# Substitutions in a nanobody designed against an archaeal acyl-CoA thioesterase

The target was an acyl-CoA thioesterase from Candidatus Lokiarchaeota, or possibly one domain of it. Its binding site consisted mainly of β-strands, with nonpolar side chains set among polar and charged ones.

Target sequence: MEIEREIELKLLNHTDTTKVKVRFNDTDAMGVVHFMNYLMYFDDGFVSFMNSVGSSKRVEQSIYEGYALGVKHVDITYENSAKFGDFVIVKTNLERIGKKSMTFYHQICRESDDEVLAVVKATRFVLNLKTNKLMEILGFFKQYLSKKLKI

Starting nanobody (VHH) sequence: QVQLVETGGGLVQPGGSLRLSCTASGFNFKYYGMNWVRQAPGKGLEWLSGIDHVNGRTSYADSVKGRFTISRDNAKNTLYLQMNSLQPDDTAVYFCARGRAYATTLGLEGIAYWGQGTQVTVSS

All structures and binding outcomes came from computational prediction, and none was measured. Residues were numbered sequentially along each chain, without an antibody numbering scheme. Every substitution was in the nanobody, and each mutant was made from and compared with the parent sequence, meaning the best design up to that point.

## p.His53Asn

His53, in CDR2, lay against target Lys91, Tyr105 and Gln107 and hydrogen-bonded to Gln107. The p.His53Asn mutant was predicted to bind more tightly and became the parent sequence. Asn53 kept the hydrogen bond without the ring's packing, suggesting that a compact amide suited this polar spot better.

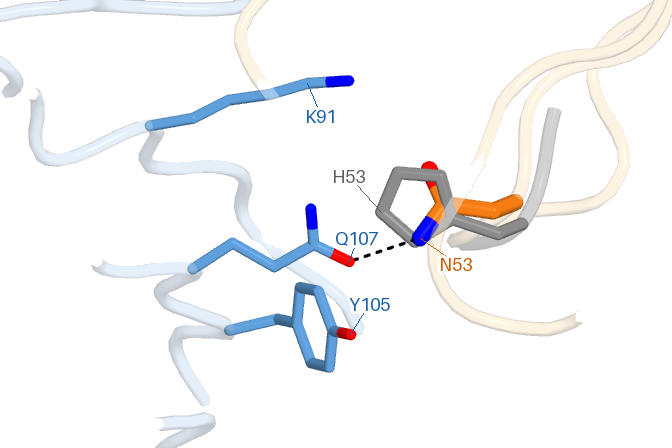
The p.His53Asn substitution, with the old side chain in gray, the new one in orange and target Lys91, Tyr105 and Gln107 in blue. Only one of the repeated predictions is pictured each time, with dashes for its possible hydrogen bonds; only those that persist from model to model count as bonds in the text.

## p.Phe29Ile and p.Thr104Val

This mutant combined p.Phe29Ile, at a CDR1 position with no consistent target contact, and p.Thr104Val, at a CDR3 position touching target Thr15. The pair was computed to be strongly unfavorable and was dropped. No reliable complex was obtained, so contacts could not explain the result or assign it to either substitution.

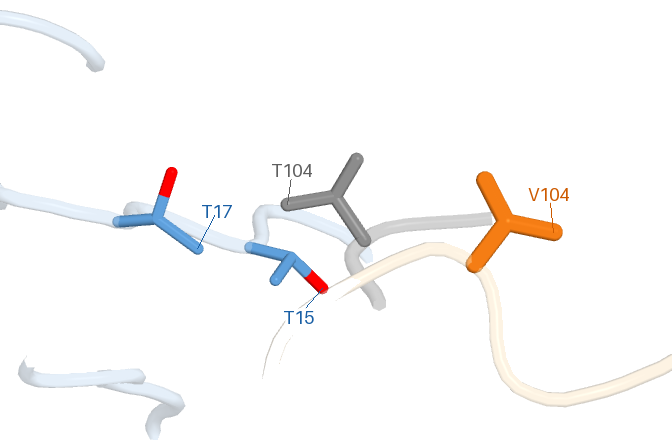
The p.Thr104Val substitution beside target Thr15 and Thr17.

## p.Asn28Pro and p.Asn53Asp

Asn28 in CDR1 grazed target Glu79, while Asn53 hydrogen-bonded to target Gln107. With p.Asn28Pro and p.Asn53Asp together, the nanobody was predicted to bind more weakly, and neither was kept.

Pro28 had no regular partner. Asp53 formed a salt bridge with target Lys91 and hydrogen bonds to target Tyr105 and Gln107. In CDR3, however, the Ala101 backbone traded its bond to target Gln107 for one to Lys91, and Ala103 lost its own bond to that lysine. This rearrangement, the proline or both may have outweighed the added contacts.

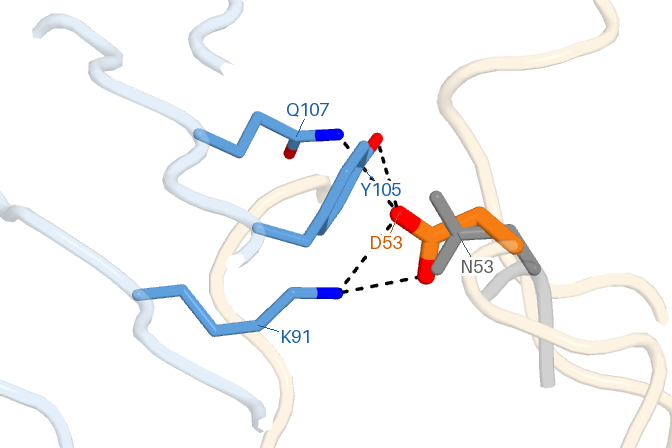
The p.Asn53Asp substitution with target Lys91, Tyr105 and Gln107.

## p.Gly99Ser

Gly99 in CDR3 made only marginal contact with target Asp114. The p.Gly99Ser substitution was predicted to be advantageous and was carried forward. Ser99 was equally peripheral, so contacts did not explain the gain. Replacing a flexible glycine may have steadied the loop.

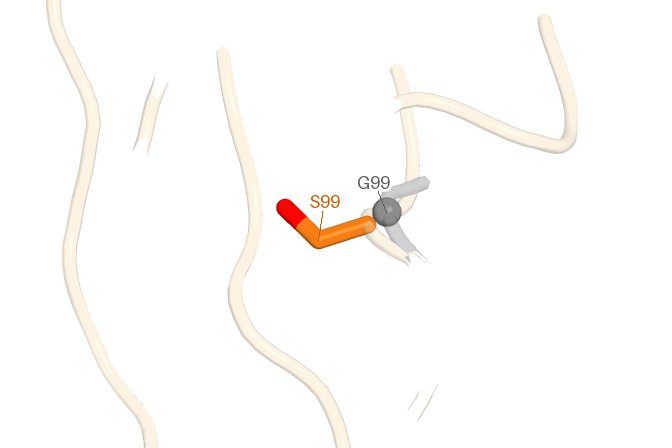
The p.Gly99Ser substitution, with no target residue near enough to be drawn.

## p.Tyr32Phe and p.Arg57Phe

Tyr32 in CDR1 rested on target Val116 and hydrogen-bonded to the backbone of target Asp114, while Arg57 in CDR2 skimmed the target's helical Leu12 and Asn13. Together, p.Tyr32Phe and p.Arg57Phe were computed to be favorable, and both entered the parent sequence.

Phe32 lost the hydrogen bond but stayed on Val116, and Phe57 settled against Leu12 and Asn13. Nanobody Asn55 also gained a hydrogen bond to the backbone of target Leu94, and nanobody Thr104 regained a contact with target Thr17 seen in the starting design. Aromatic packing against the helix was a plausible cause, although neither substitution was examined alone.

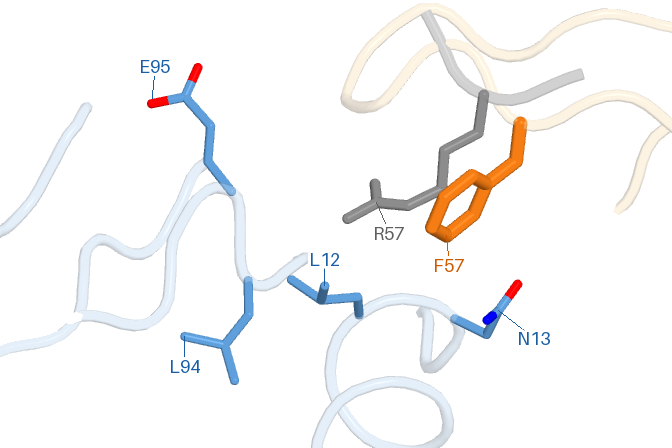
The p.Arg57Phe substitution near target Leu12, Asn13, Leu94 and Glu95.

## p.Asn53Ala

The p.Asn53Ala substitution removed the amide that bonded to target Gln107. It was predicted to be highly damaging, and Asn53 was retained. The mutant could not be placed on the target with confidence, perhaps because a methyl group offered no replacement for that hydrogen bond.

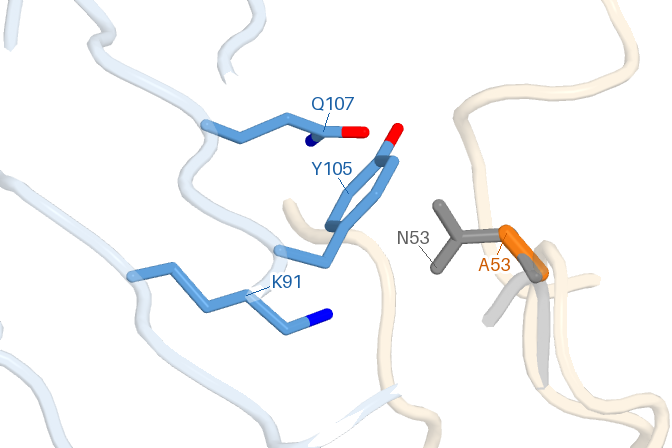
The p.Asn53Ala mutant laid onto the parent pose, with target Lys91, Tyr105 and Gln107.

## p.Asn53Trp

In p.Asn53Trp, the same partner of target Gln107 was exchanged for an indole. This mutant was predicted to bind much more weakly and was set aside. Trp53 leaned on target Tyr105 and Gln107 without the hydrogen bond. The bonds from nanobody Asn55 to target Leu94 and from nanobody Ala101 to target Gln107 also disappeared, suggesting that the bulky ring disturbed both CDR2 and CDR3.

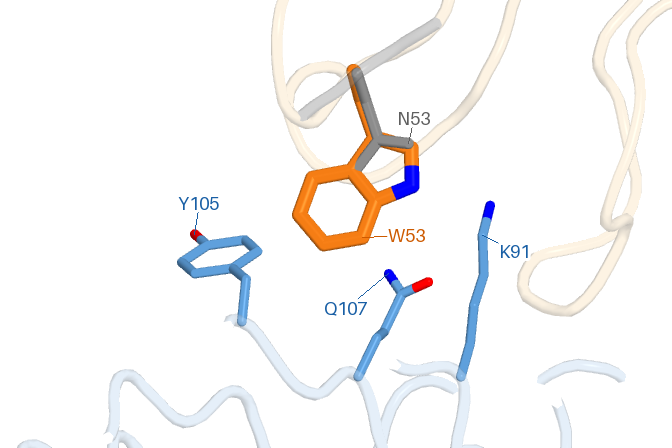
The p.Asn53Trp substitution among target Lys91, Tyr105 and Gln107.

## p.Arg98Trp

Arg98 in CDR3 formed a salt bridge with target Asp114. Its replacement in p.Arg98Trp was computed to be very unfavorable and was not adopted. Trp98 found no lasting contact, and nanobody Tyr102 came away from target Cys109. The lost charge pair had probably helped to anchor CDR3.

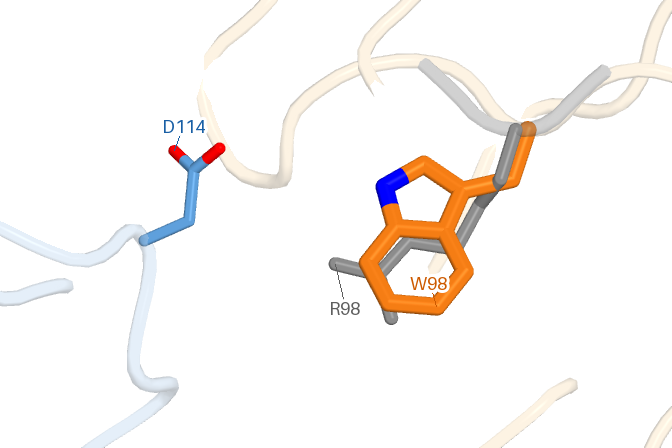
The p.Arg98Trp substitution beside target Asp114.

## p.Val54Gln

Val54 in CDR2 nestled against the target strand residues Asn93, Glu95 and Tyr105. Much weaker binding was predicted for p.Val54Gln, so valine stayed. Of those partners, Gln54 kept only Tyr105. Although the neighbors were polar, their surface apparently suited a short, branched hydrocarbon better than a long, flexible side chain.

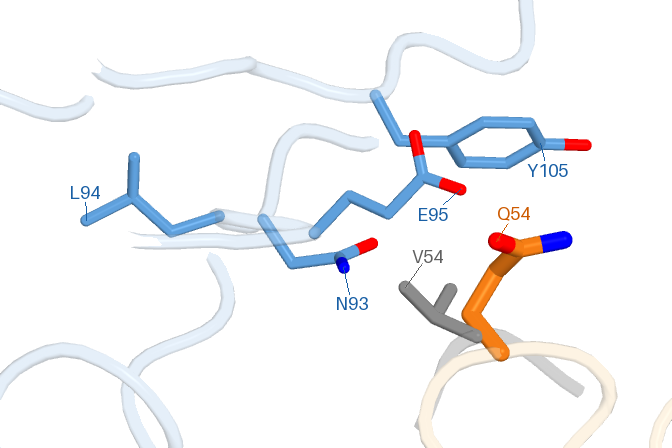
The p.Val54Gln substitution with target Asn93, Leu94, Glu95 and Tyr105.

## p.Asn53Ser and p.Tyr102Ser

Asn53 bonded to target Gln107, and Tyr102 in CDR3 covered target Ile89, Cys109 and Glu111. The combination of p.Asn53Ser and p.Tyr102Ser was predicted to be severely damaging and was discarded. No dependable binding orientation emerged. Serine may have been too short to replace either the amide or the ring, but the two effects could not be separated.

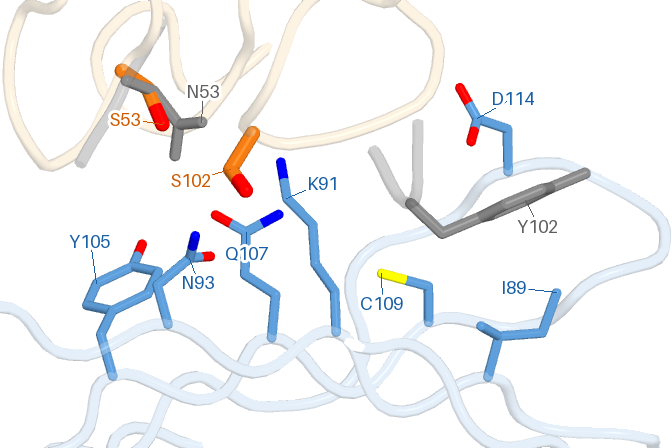
The p.Asn53Ser and p.Tyr102Ser substitutions laid onto the parent pose, with target residues including Ile89, Lys91, Gln107 and Cys109.

## p.Arg98Lys

The p.Arg98Lys substitution put a different basic residue in place of the arginine paired with target Asp114. The mutant was predicted to bind far more weakly, and Arg98 remained. Its position on the target was uncertain. Positive charge alone seemed insufficient, possibly because the site needed arginine's reach and its flat, hydrogen-bonding guanidinium group.

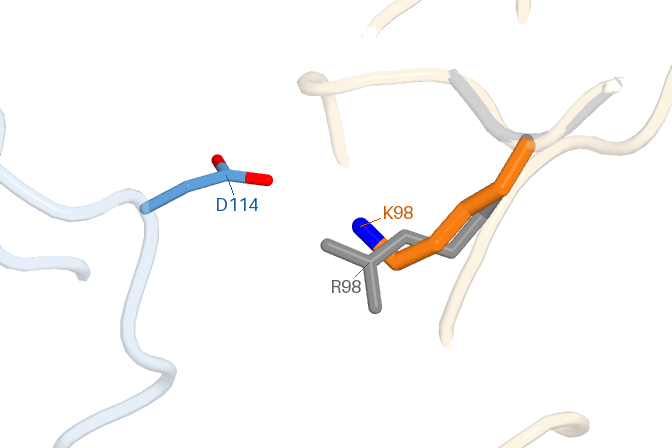
The p.Arg98Lys mutant laid onto the parent pose, with target Asp114.

## p.Phe32His and p.Thr104Pro

Nanobody Phe32 contacted target Val116, and nanobody Thr104 lay across target Thr15 and Thr17. Introducing p.Phe32His with p.Thr104Pro was computed to be highly unfavorable, leaving the parent sequence unchanged. The complex could not be modelled reliably. A more polar ring beside valine or a proline constraint on CDR3 could each have contributed.

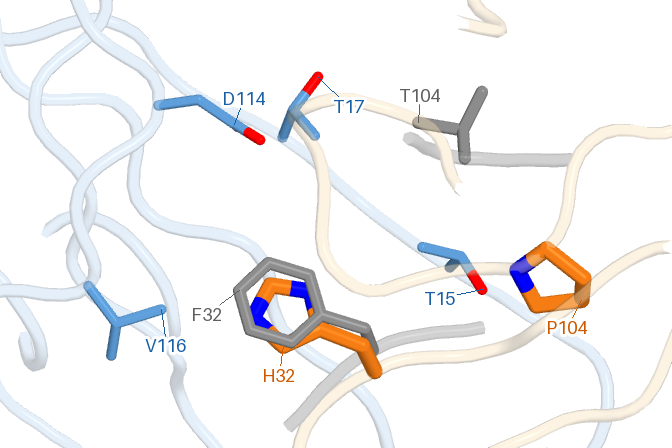
The p.Phe32His and p.Thr104Pro substitutions laid onto the parent pose, with target Thr15, Thr17, Asp114 and Val116.

## p.Arg100Asn

Arg100 in CDR3 lay against target Asp114. The p.Arg100Asn mutant was predicted to bind more weakly and was not retained. Asn100 scarcely reached the aspartate, suggesting that arginine's length, and perhaps its charge, had been useful.

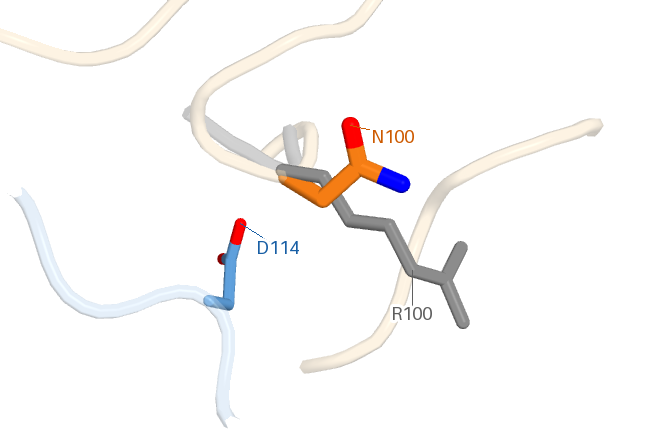
The p.Arg100Asn substitution near target Asp114.

## p.Val54Lys

The p.Val54Lys substitution replaced the valine seated on target Asn93, Glu95 and Tyr105. It was computed to be unfavorable and was rejected. Lys54 kept Asn93 and hydrogen-bonded to the backbone of target Leu12. However, nanobody Asn55 lost its bond to target Leu94, and nanobody Phe57 left target Leu12 and Asn13. As with glutamine, a longer side chain appeared to cost CDR2 its close fit.

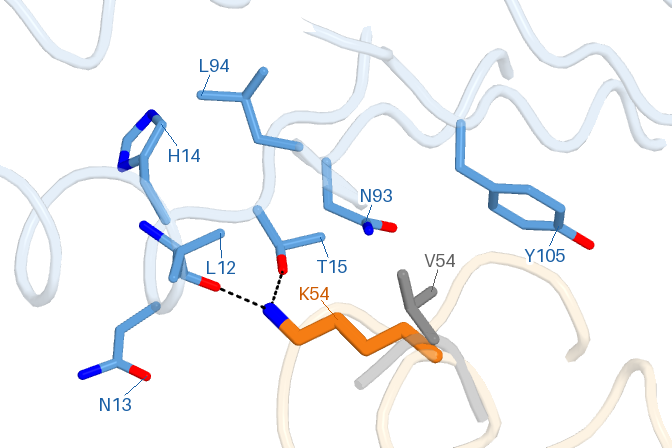
The p.Val54Lys substitution with target residues including Leu12, Asn13, Asn93, Leu94 and Tyr105.

## p.Tyr31Trp

Tyr31 in CDR1 fitted against target Glu79, Val116 and Val119, hydrogen-bonding to Glu79 through its side chain and to target Gln107 through its backbone. The p.Tyr31Trp substitution was predicted to be very damaging and was not kept. No trustworthy bound structure resulted. The indole lacked tyrosine's hydroxyl and may have been too large for the space.

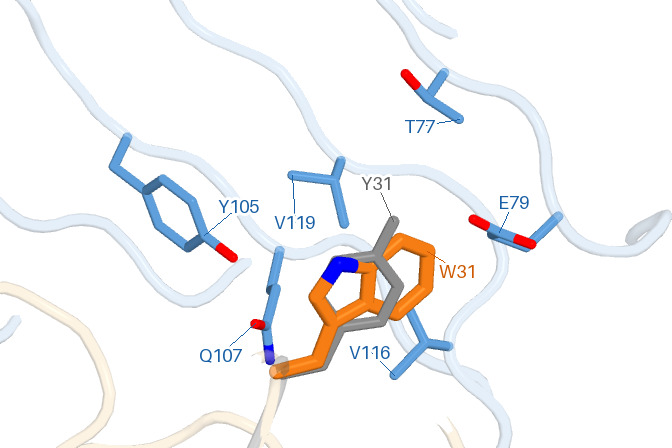
The p.Tyr31Trp mutant laid onto the parent pose, with target residues including Glu79, Gln107, Val116 and Val119.

## p.Tyr31Val

In p.Tyr31Val, an aliphatic residue replaced the ring that spanned target Glu79, Val116 and Val119. Binding was predicted to be far weaker, and tyrosine was retained. Val31 preserved only the backbone bond to target Gln107. Taken with the tryptophan mutant, this suggested a need for tyrosine's particular shape and hydroxyl.

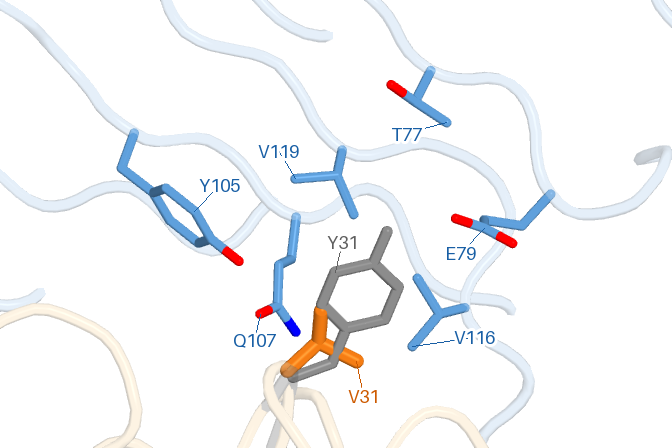
The p.Tyr31Val substitution with target residues including Glu79, Gln107, Val116 and Val119.

## p.Asn28Pro

Here p.Asn28Pro was made alone, at the CDR1 position that brushed target Glu79. It was predicted to be damaging, and Asn28 stayed. Pro28 made no persistent contact. So slight a loss of contact explained little, and proline may instead have restricted the loop's backbone. The result also cautioned against blaming the earlier double mutant's outcome on p.Asn53Asp alone.

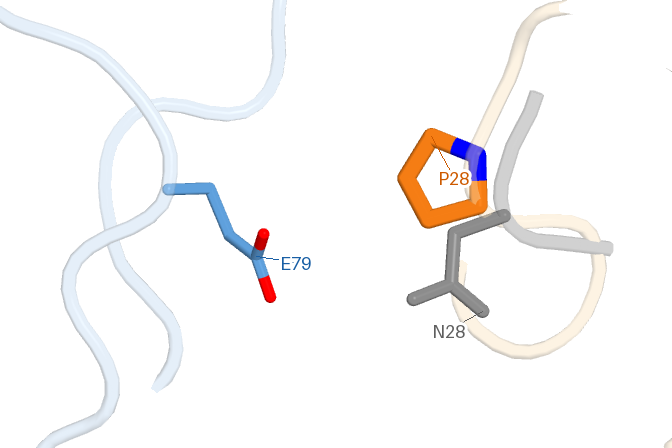
The p.Asn28Pro substitution near target Glu79.

## p.Phe29Ile and p.Thr104Val in the updated parent sequence

The p.Phe29Ile and p.Thr104Val pair was introduced into a parent sequence that now included Phe32, Phe57 and Ser99. Phe29 still lacked a regular target partner, whereas Thr104 touched both target Thr15 and Thr17. The mutant was predicted to bind more weakly, by a smaller margin than before, and was not adopted. Ile29 made no stable contact, and Val104 kept only Thr15. Losing Thr17 may have mattered, as may altered packing within CDR1.

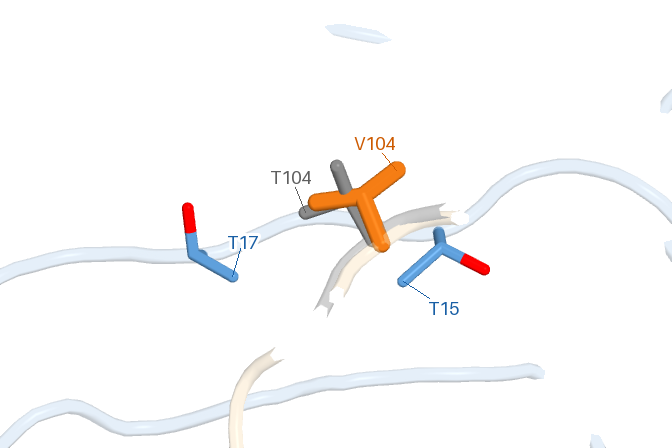
The p.Thr104Val substitution with target Thr15 and Thr17.

## The resulting design and the target's preferences

The best design carried p.Tyr32Phe, p.His53Asn, p.Arg57Phe and p.Gly99Ser. It was predicted to bind much more tightly than the starting nanobody, and its interface was modelled with moderate confidence.

Final nanobody sequence: QVQLVETGGGLVQPGGSLRLSCTASGFNFKYFGMNWVRQAPGKGLEWLSGIDNVNGFTSYADSVKGRFTISRDNAKNTLYLQMNSLQPDDTAVYFCARSRAYATTLGLEGIAYWGQGTQVTVSS

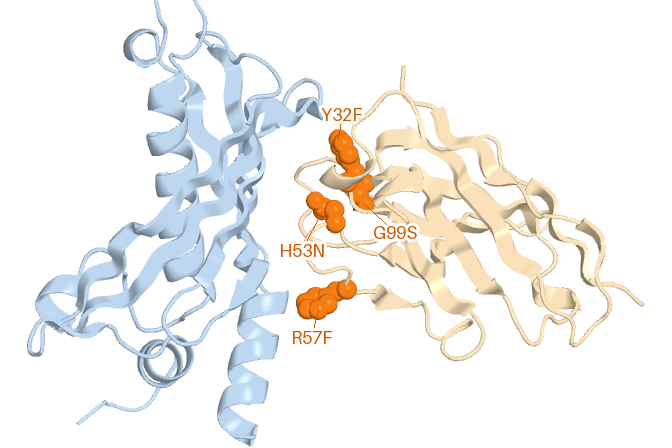
The whole final complex, with the target in pale blue, the nanobody in pale orange and side chains that differ from the start as orange spheres.

The predictions favored an interface carried by nanobody positions 31, 53, 54 and 98. Position 31 called for tyrosine, joining target Glu79 to the Val116 and Val119 patch, and position 53 for a compact, neutral amide bonded to target Gln107. A short, branched nonpolar residue suited position 54, against target Asn93, Glu95 and Tyr105. Target Asp114 was best met by arginine at 98, supported by another at 100.

Serine was preferred to glycine at 99. Phenylalanines at 32 and 57, tyrosine at 102 and threonine at 104 were also favored, though only on the evidence of paired substitutions. The predictions argued against proline at 28, long polar side chains at 54, much smaller or bulkier residues at 31 and 53, and even lysine at 98. They also discouraged adding polar contacts at the expense of those that neighboring residues already made.